User: The target is the bacterial ribonuclease VapC: MRYLLDVNALVALGLKNHEFHDRVAHWLRAEQFPPVATCSITELGFIRVLAQASAYGLSIAEARTVLLRLKKSRVMEFSYIADDQDVTYLPAWVTSAKQTTDGHLAQLARRNDAVLATLDGGIRGAFVISLSK

The starting nanobody, numbered sequentially rather than by an antibody scheme: QVQLQESGGGLVQPGGSLRLSCAASGSTFGIFSMGWYRQAPGKQRELVAAIGNERNINYADSVKGRFTISRDNAKNTVYLQMNSLKPEDTAVYYCTALSLRDEEIYWGQGTQVTVSS

Predicted structure:
Amino acid sequence: MRYLLDVNALVALGLKNHEFHDRVAHWLRAEQFPPVATCSITELGFIRVLAQASAYGLSIAEARTVLLRLKKSRVMEFSYIADDQDVTYLPAWVTSAKQTTDGHLAQLARRNDAVLATLDGGIRGAFVISLSK
Amino acid sequence: QVQLQESGGGLVQPGGSLRLSCAASGSTFGIFSMGWYRQAPGKQRELVAAIGNERNINYADSVKGRFTISRDNAKNTVYLQMNSLKPEDTAVYYCTALSLRDEEIYWGQGTQVTVSS
């Protein structure tokens, strides 16, 4: 099973000090290090979120470096899903503005033999990573 | 959606102390970072302090050593302890929360802090 990591899972994995880092890492180990993927939207989201999180003090350039180092992991096999998906693929269950990116990513993953993986419940067609204590 | 409610602002003499509180409600699961910004009359809004967790804290240089930010996860509340206040600290203080889910910063309505004799 290949997983497209959404922004929250990608941030948790990429930041060792993130409160959910250990939970995402444990999940990946339990799955025996399945192939993972990023796409343009999740990579830009990662950089934007880290640059906006003033607590971490990262510049755009530093956030980019963190992502590139994560993608060169010797343990995790990262791939990139090119996004050629237009609005005709937006799932019918997307009925609110807040759901548009979630629906796009879930469908993009499905069309590329992957499942969207997230820490956030309520995304249709996504795998929800356990937040056990 | 995250709603933020600030409290604890007011008038204080130079050298005094205040403690600001900001309670988050709504979809608070997934709040990545919380913080405080301030805006004095005629000035741009500036970061005061931000906290991700106990090991990821950032302060503006002008408040280091005087202000302490902390977060109570059980109450979804962030605090700013402001000591040794100066007239230059007079501003409206805004609470912020960065949501990973929405990839958006939410802002409170602000609370006035006035430091004058």

Expert: Every structure and binding outcome here is a computed prediction, not an experimental measurement.

User: What does the nanobody substitution N56E do?

Expert: N56, in CDR2, rests against target Y56. With glutamate there, predicted affinity is lower, so the starting design remains the incumbent. The variant cannot be placed reliably on the target, leaving it only a guess that a negative charge suits this spot poorly.

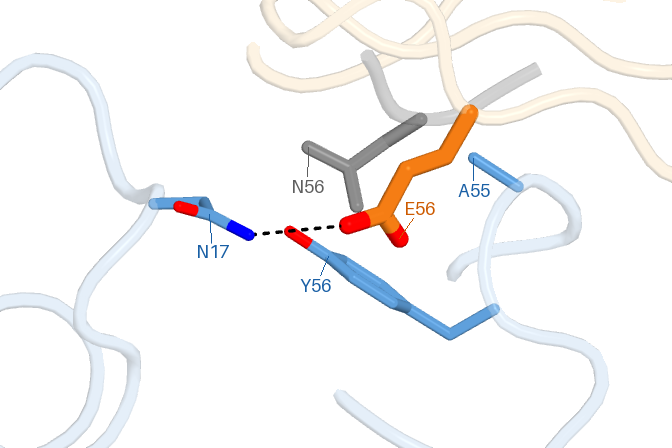
N56E near target N17, A55 and Y56, with the old side chain gray, the new one orange and target residues blue. Only one of the repeated predictions is pictured each time, with dashes for its possible hydrogen bonds; the text goes by what most predictions agree on, which may be fewer bonds.

User: What about F32N, in CDR1?

Expert: F32 lies against a largely hydrophobic target patch of V11, L15, H18, V49, L50, A53 and Y56. The substitution is expected to hurt. No dependable binding arrangement emerges, probably because a small polar amide cannot replace the ring's nonpolar packing.

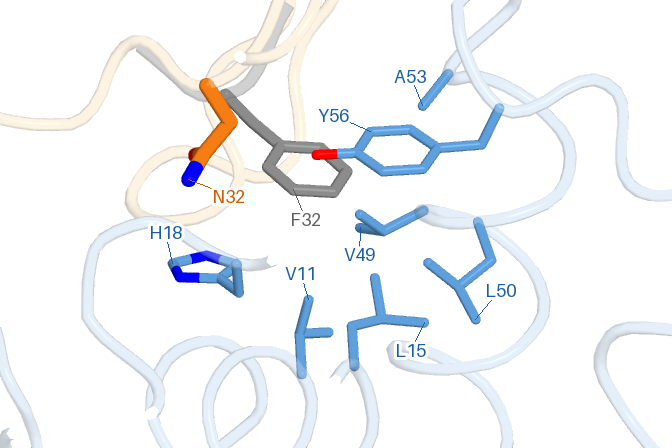
F32N laid onto the earlier design's pose, near target V11, L15, H18 and Y56.

User: And F32L?

Expert: This removes the same ring from the same patch. The modelled interaction gets much stronger, making this the incumbent. L32 keeps target L15, H18, A53 and Y56 but gives up V11, V49 and L50. Meanwhile, binder L100 reaches target V11, and binder S33 meets target A53 and hydrogen-bonds to the A55 backbone. A smaller, still hydrophobic side chain may let its neighbours settle closer.

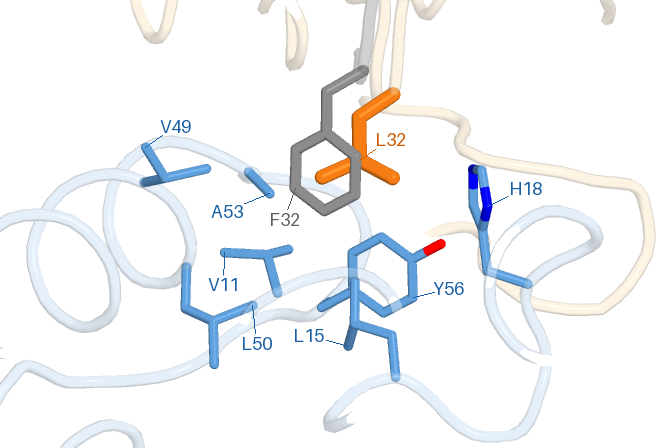
F32L among target V11, L15, H18, V49, L50, A53 and Y56.

User: How does L32P compare?

Expert: It replaces the leucine touching target L15, H18, A53 and Y56, and is inferior by the score, so L32 stays. Proline only grazes target H18 and Y56. Binder F29 gains target L119, and binder E103 is no longer near the like-charged target D6, but lost packing and a constrained backbone probably outweigh both.

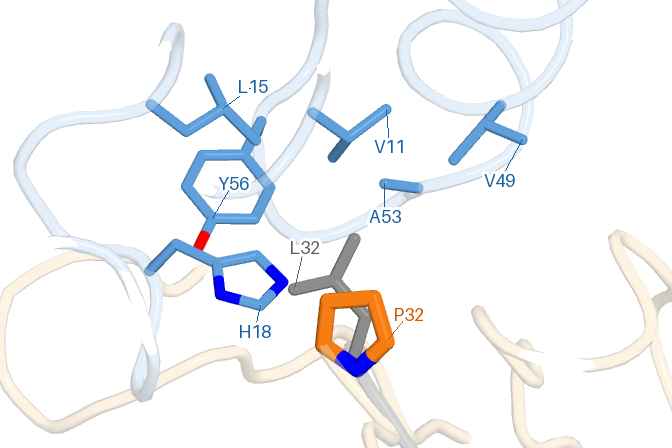
L32P with target L15, H18, A53 and Y56.

User: What happens with G30R?

Expert: G30, in CDR1, only brushes target F20. Predicted affinity is lower with arginine, and the incumbent stands. Yet R30 lies against target F20 and L119, hydrogen-bonds to the L119 backbone and forms a salt bridge with D120. These contacts don't explain the result, though stripping water from a charged group can be costly.

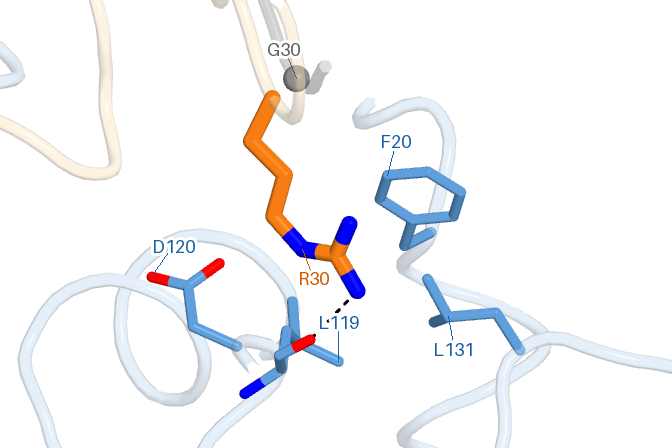
G30R beside target F20, L119 and D120.

User: And S33K, in the same loop?

Expert: S33 touches target A53 and hydrogen-bonds to the A55 backbone. The modelled interaction gets much weaker, so serine stays. The variant has no trustworthy placement; perhaps a long, positive side chain cannot be accommodated so near the target's backbone.

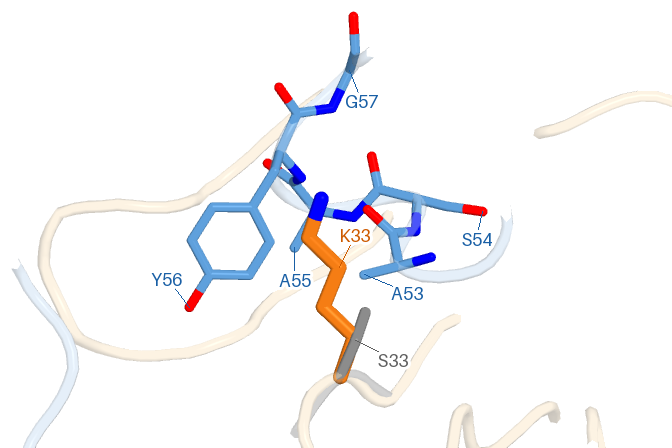
S33K laid onto the earlier design's pose, near target A53, S54 and A55.

User: What does L98H do in CDR3?

Expert: L98 sits against target Q52 and A53. Histidine is expected to hurt badly and is not kept. The complex's geometry becomes uncertain, but a rigid polar ring plausibly fits poorly where leucine offers nonpolar packing.

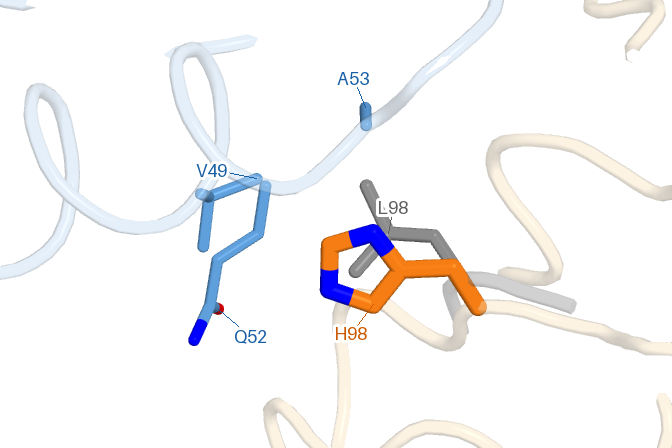
L98H with target V49, Q52 and A53.

User: How about G30L?

Expert: The glycine has just its faint contact with target F20. Predicted affinity is higher with leucine, which joins L32 in the incumbent. L30 covers target F20 and L119, likely burying hydrophobic surface without arginine's charge penalty. The binder's L32 backbone and N56 gain hydrogen bonds to target H18 and the N17 backbone, respectively. Binder F29, L32 and S33 lose their respective packing against target F20, Y56 and A53.

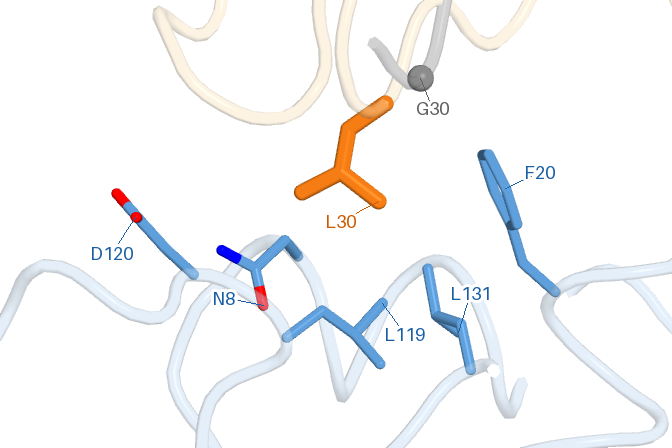
G30L beside target N8, F20, L119 and D120.

User: What about S33E and G52I together?

Expert: S33 now only skims target A53 and A55, while G52, in CDR2, lightly touches target H18, A55 and Y56. The pair is superior by the score, and both enter the incumbent. E33 presses against target A53 and S54 and hydrogen-bonds to the S54 and A55 backbone, while I52 rests on target A55 and Y56. Binder L32 loses target H18, and binder N56 loses its bond to target N17. A closer fit along this target loop may explain the gain, but neither substitution can be credited alone.

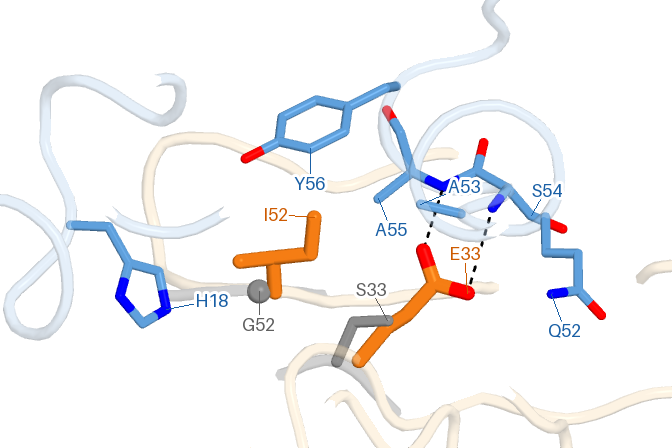
S33E and G52I along target A53, S54, A55 and Y56.

User: And I31M with L100Y?

Expert: I31, in CDR1, hardly reaches target F20; L100, in CDR3, contacts target N8, V11 and F20. Predicted affinity is far lower, so neither is kept. M31 makes no stable contact. Y100 retains target N8 and V11 but trades F20 for H18, with a hydrogen bond. Binder L30 loses target F20 and L119, and binder A50 loses target S54, although binder F29 gains target F20 and binder R101 pairs with target D102. The bulkier tyrosine might displace L30, but this trial cannot separate the two substitutions.

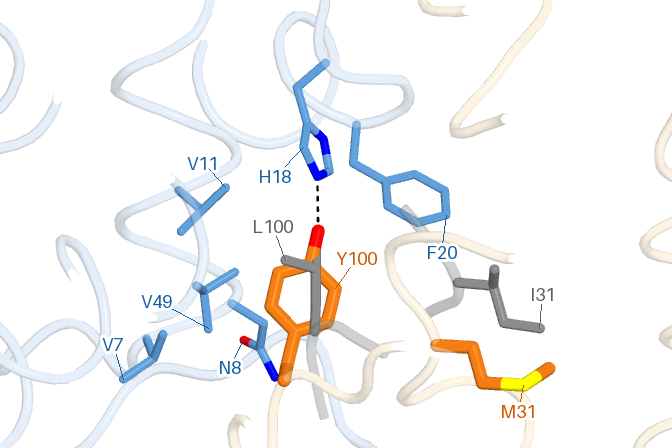
L100Y and I31M with target N8, V11, H18 and F20.

User: What does L30I change?

Expert: In the incumbent, L30 touches target N8, F20, L119 and D120. The modelled interaction gets weaker, and leucine stays. I30 keeps all but D120. Binder A50 loses target A55 and binder L100 loses target F20, while binder R101 gains a salt bridge to target D102. Branching closer to the backbone may disturb the fit, suggesting that shape matters alongside hydrophobicity.

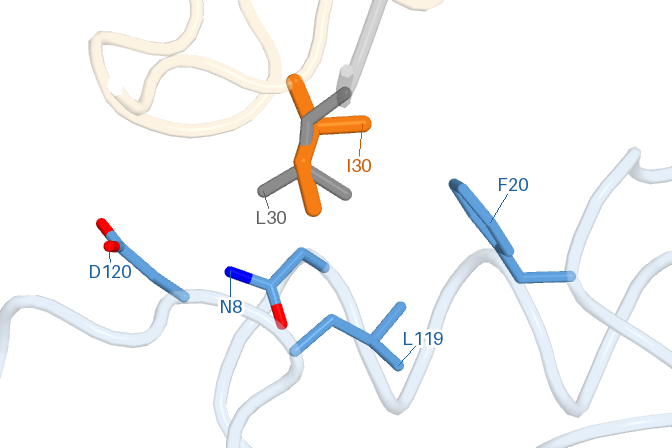
L30I against target N8, F20, L119 and D120.

User: How does I52N fare?

Expert: I52 leans on target A55 and Y56. Asparagine is inferior by the score and is dropped. N52 touches and hydrogen-bonds to target Y56 but loses A55, while binder L32 gains target H18 and binder E33 gains packing against target A55. Nonpolar coverage seems worth more here than the added hydrogen bond.

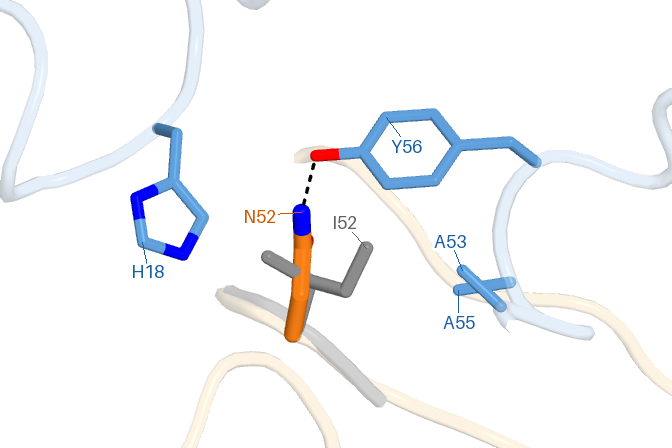
I52N near target H18, A53, A55 and Y56.

User: And L30A?

Expert: This shortens the leucine that meets target N8, F20, L119 and D120. It is expected to hurt, leaving the incumbent in place. A30 has no lasting contact with the target, presumably because a methyl group cannot span the gap.

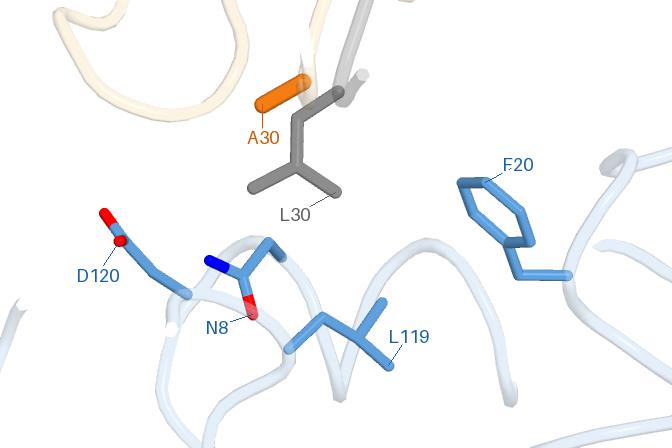
L30A with target N8, F20, L119 and D120.

User: What about E33S combined with E54A?

Expert: E33 contacts target A53 and S54 and bonds to the S54 and A55 backbone; binder E54, in CDR2, has no consistent target partner. Predicted affinity is lower, so both glutamates remain. S33 merely grazes target A55, and A54 finds no steady partner either. Losing the E33 hydrogen bonds is the likelier cause, though an effect of E54A cannot be excluded.

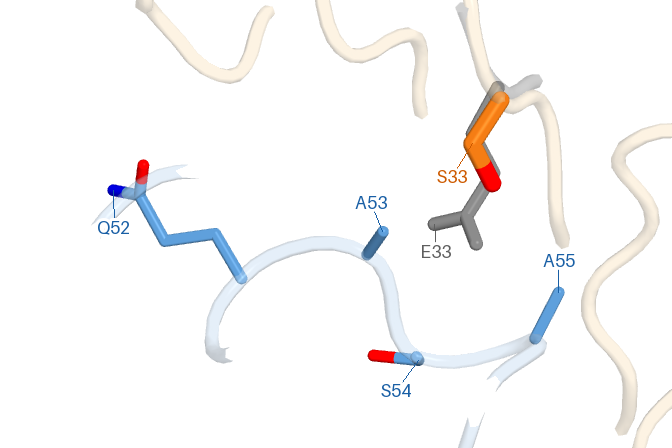
E33S beside target Q52, A53, S54 and A55.

User: What happens with N58R?

Expert: N58, in CDR2, hydrogen-bonds to the target's S54 backbone and touches A55. The modelled interaction is essentially unchanged, and the incumbent keeps N58. Arginine makes the same contacts, so its extra length and charge appear to add little.

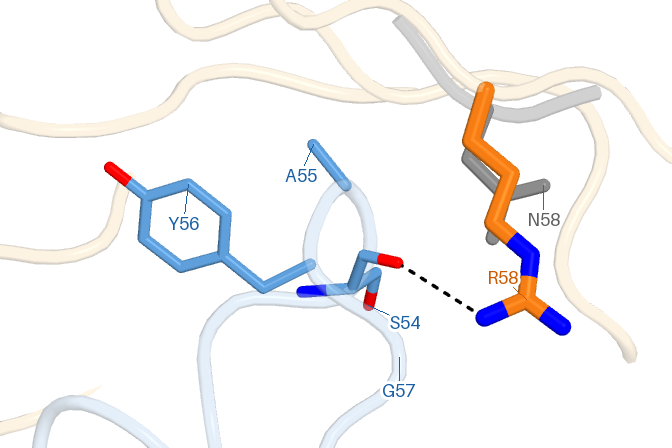
N58R near target S54, A55, Y56 and G57.

User: Which design comes out best overall?

Expert: The incumbent carrying G30L, F32L, S33E and G52I, whose predicted affinity is far higher than the starting design's: QVQLQESGGGLVQPGGSLRLSCAASGSTFLILEMGWYRQAPGKQRELVAAIINERNINYADSVKGRFTISRDNAKNTVYLQMNSLKPEDTAVYYCTALSLRDEEIYWGQGTQVTVSS

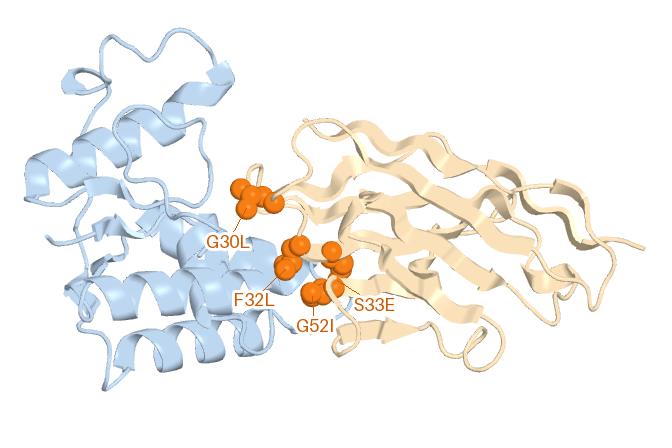
The whole final complex, with the target pale blue, the binder pale orange and the side chains that differ from the start as orange spheres.

User: What does this target want from a binder?

Expert: The predictions favor aliphatic side chains of a particular size and shape. Binder position 30 prefers leucine against target F20 and L119, over glycine, alanine, isoleucine or arginine. Position 52 prefers isoleucine to asparagine against target A55 and Y56, and position 98 prefers leucine to histidine against target Q52 and A53. Leucine at binder position 32 brings a large predicted gain, although it is not among the final model's main contacts.

Polar contacts surround this packing. Binder E33, favored only in paired trials, and N58, where arginine also serves, bond to the target's backbone around S54. Binder Y37 bonds to target S54, and binder N53 and R55 to target N17, while binder R101 and E103 form salt bridges with target D120 and R48, respectively; no trial tests these residues.

The predictions argue against asparagine or proline at binder position 32, lysine at 33, glutamate at 56, and I31M combined with L100Y. Overall, they favor close nonpolar fit, and an extra hydrogen bond or salt bridge does not by itself raise predicted affinity.